Editing a nanobody against a Streptomyces protein

The target, a putative restriction endonuclease domain-containing protein from an unclassified Streptomyces: MSAPMSYRPDVFRMILEVTSSNWADDTGTKVDAYARADVPVYVIADRHHDEVVIYTDPRAARYRLRRTFKRGTTLPLPDHLGVNIELSVDMLLD

The starting nanobody: QVQLVETGGGSVQAGDSLTLSCAASERIDNILLIGWYRQVPGKEREPVAALSTSTDITNYADSVEGRFTISRDNAKNTMYLRMSSLKPEDTAVYYCAALAKDGGGPYEYYWGQGTQVTVSS

In silico complex, binder last:
């Protein structure tokens, strides 16, 4: 699941998948796998359903928090990165 | 494997300027977010500056606003932190970070190993 890196603190780890035809894997099987691996933040830019979903708070192999964002809005990044910054939902879905 | 490499650190006097650079060691397909962080020994790493390439929003820590500028050169796939009016309180190890893809994989955060900046009075 992880790539070799010179710096890899678990609290800063985030995975973002952009999906279209294979959305079922990203929205199903991978959600459980990333939660089991304690990935703190998992984001899906789901082009099939035209929405962005963020999963956080992995505990007992499940994410406890799930939020959905629509076009015309922005995805705020989790506070554990220490800055108030966001990603464009339209850019992720286009 | 992708590694971010910071350059440009060093020792300077208060009031001087420095520019830090951050480049990927291997190809990165797209960068959605860049950030600079710093750490003083014995303290938690703190954010300095961030830039979202998808919204053009920048954010700076209060302590550096007006003195530091985050930027990037798309042609070189390189990120910068221009630091001016440096103070002894800016002494720290500076780390760059990027939310980016490695080939066809997902977006992940990549971190550099840090570069030391020391500002003498």

The site was largely hydrophobic. The binder's CDR3 lay along target residues Met14 to Val18, CDR2 hydrogen-bonded to the backbone between Asn84 and Ser88, and CDR1 covered Leu77, Ile85, Leu87 and Leu92. Framework side chains reached target Tyr7, Phe12 and Leu81. Numbering runs sequentially along each chain, without an antibody scheme. Every structure and outcome here was computed, and none was measured. Edits were made to the binder's working design, the best so far, initially the starting sequence.

With Ala50Met + Ser54Leu + Pro106Trp, the binder was expected to bind less tightly. Ala50 had sat against target Ile85, Ser54 had hydrogen-bonded to the Ser88 backbone, and Pro106 had rested on Ile15 and Glu17. No reliable pose emerged. All three side chains grew and leucine has no hydroxyl, so crowding or a lost bond could have been responsible.

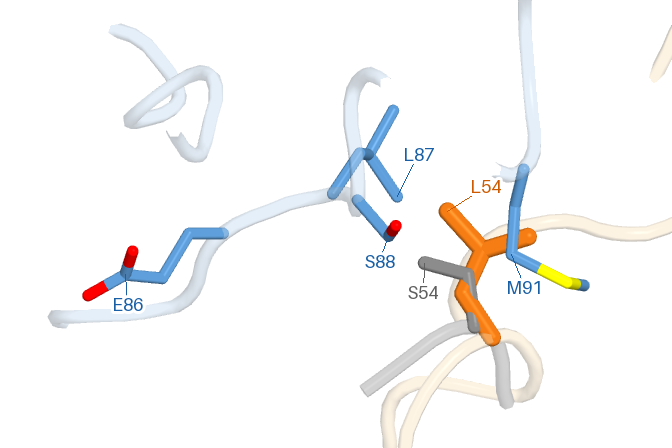
Ser54Leu overlaid on the earlier pose near target Ser88 and Met91, with the old side chain gray, the new one orange and target residues blue. These views use one predicted model apiece and draw its polar contacts as dashes; a bond that most other predictions lack is treated as absent in the text.

Leu51Phe + Ser52Arg + Leu99Ile left predicted affinity about level with the working design. The binder sat differently: Arg52 traded serine's bond to the target Glu86 backbone for bonds to the Met91 and Leu92 backbone, but approached the like-charged Arg47. Ile99 touched target Leu16 instead of Met14, and Phe51 only grazed Met91. Gains and losses may have cancelled, and the edits were not kept.

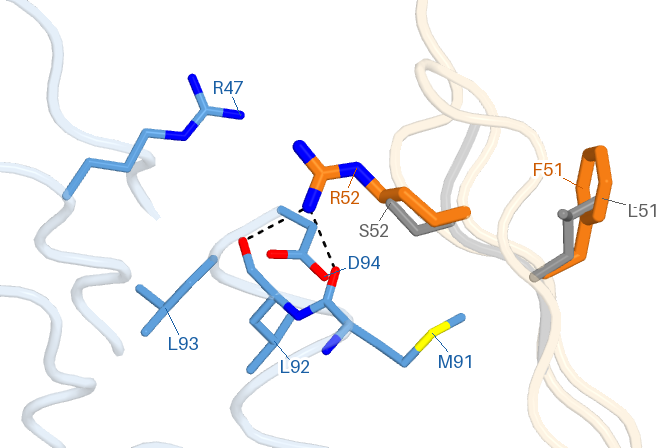
Ser52Arg + Leu51Phe, with the old binder overlaid on the new pose, near target Arg47, Met91 and Leu92.

The modelled interaction suffered greatly with Ser52Tyr + Tyr110Leu. The variant could not be placed with confidence. Tyr110 had made no steady contact, so suspicion fell on position 52, where a rigid ring may not fit the space from which serine bonded to target Glu86.

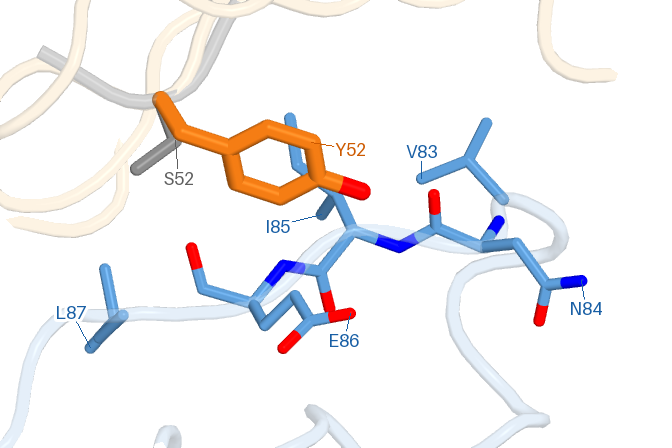
Ser52Tyr overlaid on the earlier pose beside target Ile85, Glu86 and Leu87.

The design carrying Leu99Phe + Tyr107Ala + Tyr109Phe was predicted to outperform the working design, and replaced it. Phe99 covered target Leu16 as well as Met14, plausibly filling this hydrophobic patch better. Ala107 gave up Val18 but kept the backbone-to-backbone bond with Leu16, which needs no large side chain. Phe109 held Met14 and lost Leu81, while binder Leu33 lost target Leu87.

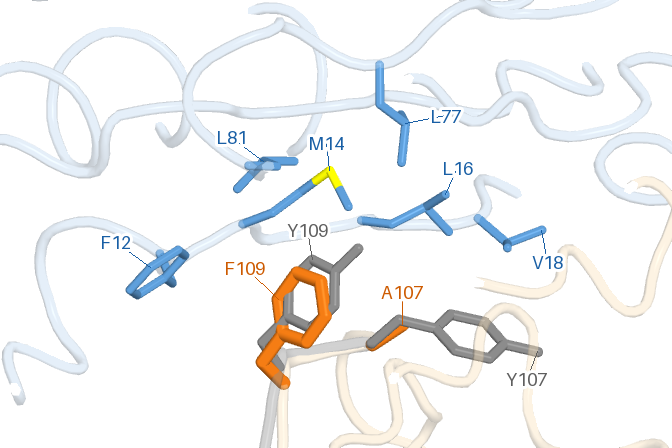
Tyr107Ala + Tyr109Phe with target Met14, Leu16, Val18 and Leu81.

Ser54Asn + Phe99Trp appeared in the model to leave the binder much worse at binding. No dependable pose was found. Asparagine may have been too long to reproduce serine's bond to target Ser88, or tryptophan too broad for the space over Met14 and Leu16.

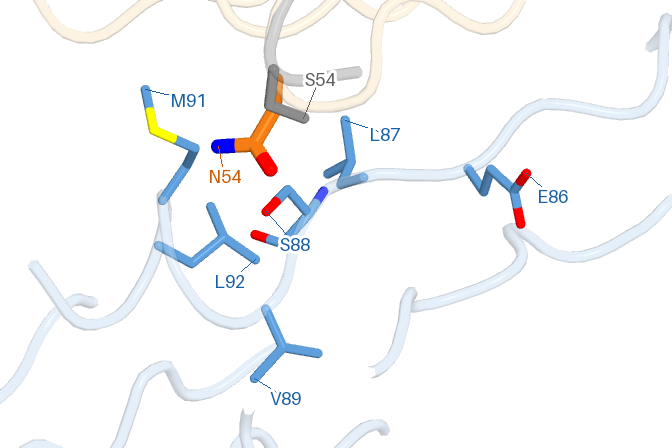
Ser54Asn overlaid on the earlier pose near target Ser88 and Met91.

The Leu32Tyr + Lys101Arg + Glu108Ile variant was predicted to bind more strongly, and became the working design. Leu32 had by then touched only target Leu92, whereas Tyr32 spanned Leu16, Leu87 and Leu92. Arg101 settled onto Val18, which lysine had only brushed. Ile108 lost glutamate's salt bridge to target Arg13 and made little contact, and binder residues 45, 50 and 106 also shed packing. The added hydrophobic cover presumably outweighed these losses.

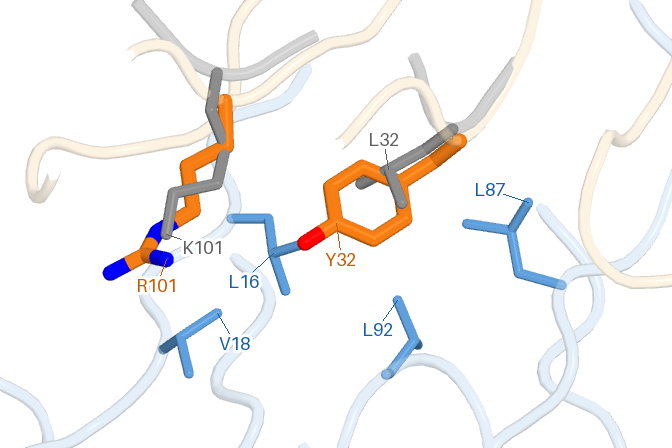
Leu32Tyr + Lys101Arg with target Leu16, Val18, Leu87 and Leu92.

Predicted affinity fell after Ser54Ala + Asn59Gln. Gln59 kept the bond to the target Asn84 backbone and added packing on Ile85. Ala54 still touched Met91 but lost its bond and packing with Ser88, while binder Thr55 and Tyr32 slipped off Ser88 and Leu87, respectively. The missing hydroxyl seemed the likelier cause, and the edits were dropped.

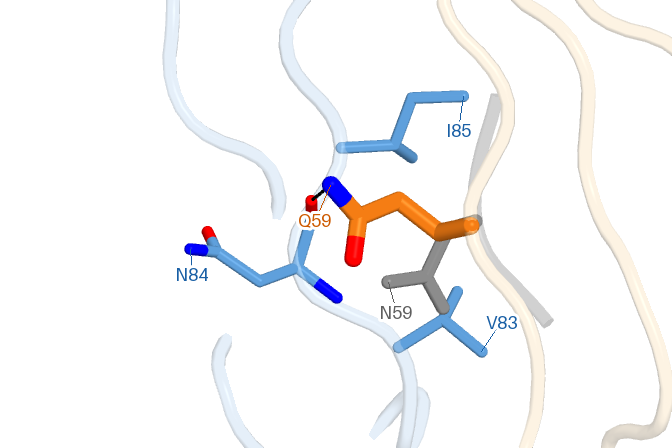
Asn59Gln beside target Val83, Asn84 and Ile85.

With Ile57Phe + Pro106Gly + Phe109Trp, binding was expected to be far weaker. The pose shifted, and Trp109 lay on target Phe12 instead of Met14. Gly106 lost proline's packing on Glu17 and probably loosened the loop, while Phe57, like isoleucine, hardly reached Ile85. Binder Arg101 also came near target Arg47, a potentially repulsive pairing.

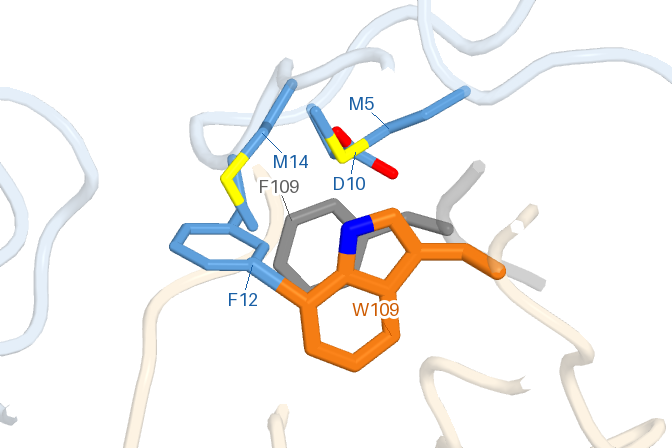
Phe109Trp with target Phe12 and Met14.

Thr55Ser + Phe99Gly + Pro106Asn was very costly to the predicted interaction. The model settled on no convincing complex. The original residues had packed on target Ser88, on Met14 and Leu16, and on Glu17, respectively. Removing the whole Phe99 side chain would probably leave a hydrophobic gap, although the other edits may have contributed.

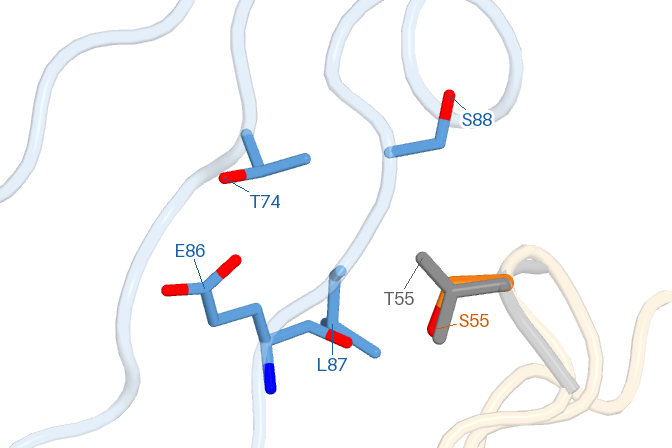
Thr55Ser overlaid on the earlier pose near target Glu86 and Ser88.

The binder carrying Tyr32Ile + Asn59Lys + Phe99Tyr fell far short of the working design in predicted binding. Its position was too uncertain to read contacts. Isoleucine may not span the three target leucines that Tyr32 covered, lysine put a charge where asparagine had bonded to Asn84, and Tyr99 could have buried a hydroxyl against Met14 and Leu16.

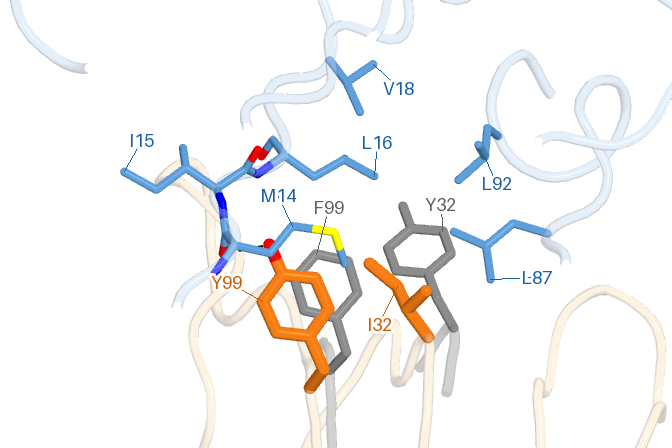
Phe99Tyr + Tyr32Ile with target Met14, Leu16, Leu87 and Leu92.

In the model, Leu33Gln + Thr55Trp + Pro106Ile made for a much poorer binder. No trustworthy pose resulted. Glutamine put a polar group where leucine had packed on target Ile85, tryptophan added bulk beside Ser88, and isoleucine removed proline's backbone restraint next to Glu17. Any of these might have disturbed the fit.

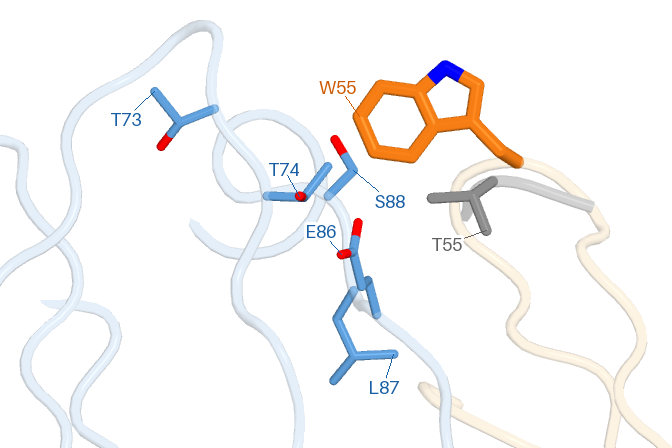
Thr55Trp overlaid on the earlier pose near target Thr74, Glu86 and Ser88.

The Leu51Ile + Ser52Trp + Ser54Val variant was computed to bind far less strongly. It had no well-defined placement. Leu51 had scarcely touched target Ile85, but the two serines had bonded to the backbone of Glu86 and Ser88. Swapping both for larger, hydrophobic residues probably removed CDR2's hold on that strand.

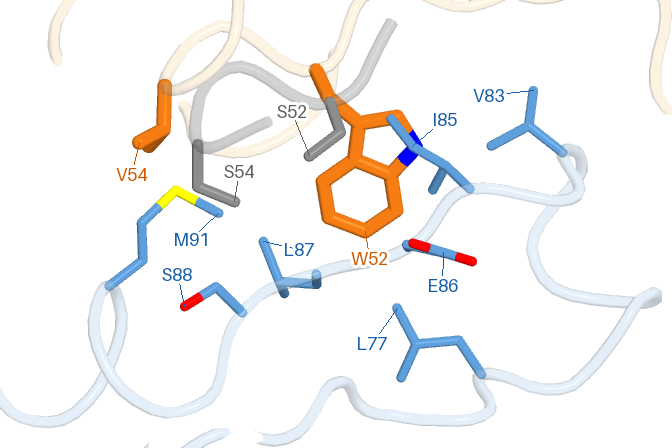
Ser52Trp + Ser54Val overlaid on the earlier pose along target Ile85 to Ser88.

Predicted affinity rose with Asp29Ser + Asp102Arg, and both edits entered the working design. Neither position touched the target steadily before or after, so direct contacts did not explain the gain. In the binder's framework, Tyr37 gained packing on target Tyr7, and Arg45 gained a backbone hydrogen bond with it. Altered charge or loop shape may have acted indirectly.

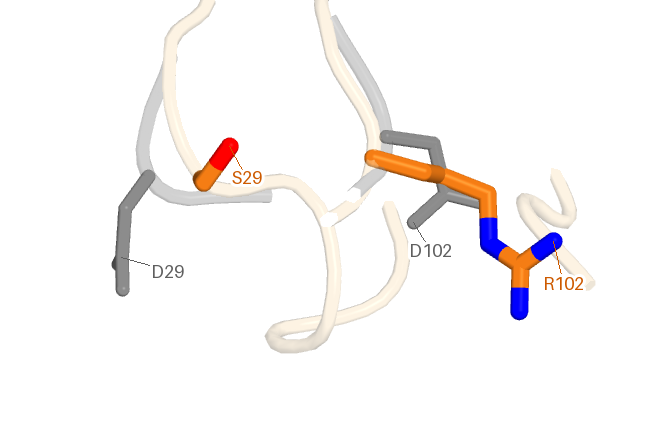
Asp29Ser + Asp102Arg, with no target residue close enough to be drawn.

With Leu33Arg + Ala50Met + Phe99Met, the binder was expected to bind much less tightly. The model could not position it reliably. Arginine brought a charge to the contact with target Ile85, Met50 added bulk where alanine had met Val83, and Met99 replaced the flat ring on Met14 and Leu16 with a flexible chain. Their effects could not be separated.

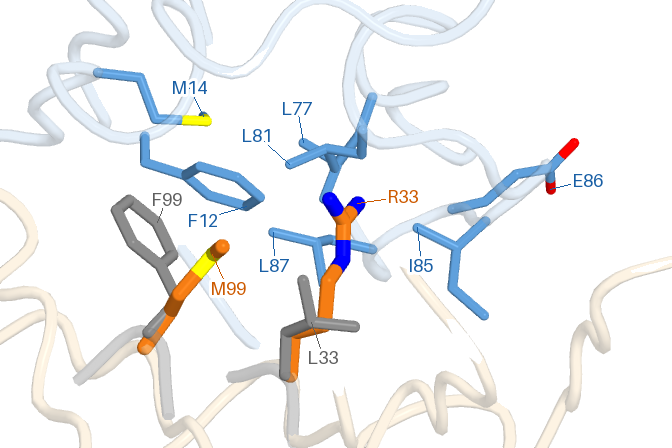
Leu33Arg + Phe99Met overlaid on the earlier pose near target Met14, Ile85 and Leu87.

The computed interaction weakened with Asn30Ser + Ser52Val + Ala107Ser. Position 30 stayed out of steady contact, and Ser107 preserved the backbone pairing with target Leu16. Val52, however, lost the bond to Glu86 and only skimmed that strand, making it the likeliest cause. The pose shifted, and binder Tyr32 left Leu87 while Tyr37 and Arg45 left Tyr7.

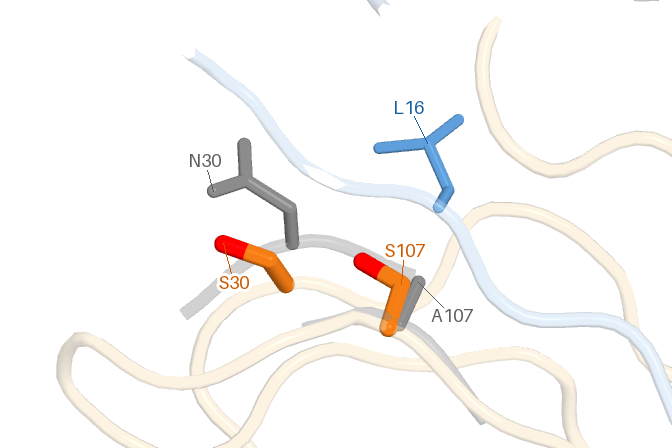
Ala107Ser + Asn30Ser with target Leu16.

The design carrying Ile31Asp + Tyr32Asp + Leu33Ser was predicted to underperform the working design by a wide margin. It yielded no credible pose. Ile31 had made no steady contact, but Tyr32 and Leu33 had covered target Leu87, Leu92 and Ile85, a greasy surface probably ill suited to small polar or charged residues.

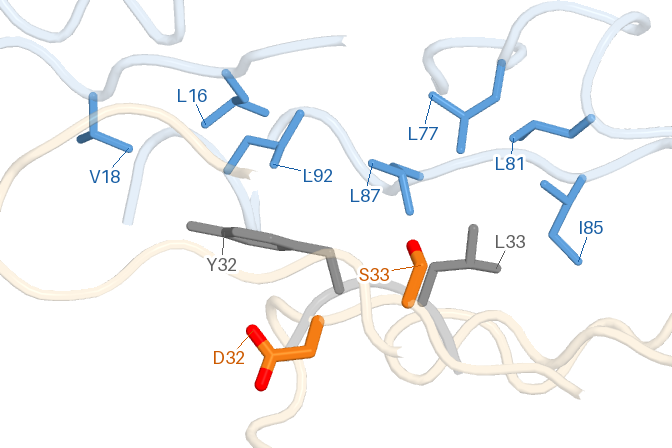
Tyr32Asp + Leu33Ser overlaid on the earlier pose near target Ile85, Leu87 and Leu92.

The best design overall carried Asp29Ser + Leu32Tyr + Leu99Phe + Lys101Arg + Asp102Arg + Tyr107Ala + Glu108Ile + Tyr109Phe. It was predicted to bind far better than the start, with moderate confidence in its interface.

Its sequence: QVQLVETGGGSVQAGDSLTLSCAASERISNIYLIGWYRQVPGKEREPVAALSTSTDITNYADSVEGRFTISRDNAKNTMYLRMSSLKPEDTAVYYCAAFARRGGGPAIFYWGQGTQVTVSS

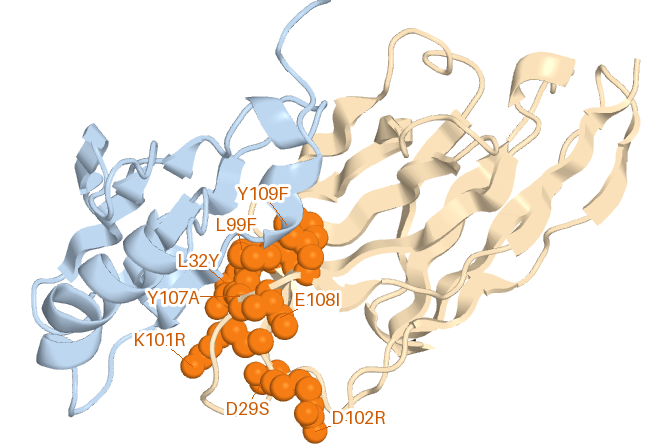
The final complex, with the target pale blue, the binder pale orange and side chains that differ from the start as orange spheres.

Bearing in mind that edits were only tried in groups, the predictions favored hydrophobic cover held in place by hydrogen bonds to the target's backbone. The cover came from binder Phe99 on target Met14 and Leu16, Phe109 on Phe12, Met14 and Leu81, Tyr32 on Leu87 and Leu92, and Leu33 on Ile85, with Pro106 and Arg101 against Glu17 and Val18. The bonds came from small polar CDR2 residues, Ser52, Ser54 and Asn59, facing target Glu86, Ser88 and Asn84, and from the backbone at 107, where alanine sufficed. Framework Tyr37, Arg45 and Trp111 held the edge around target Tyr7 and Phe12. The predictions argued against replacing Ser54, hydrophobic residues at 52, methionine at 50, polar or charged residues at 33, losing Pro106, and exchanging either CDR3 phenylalanine for tryptophan.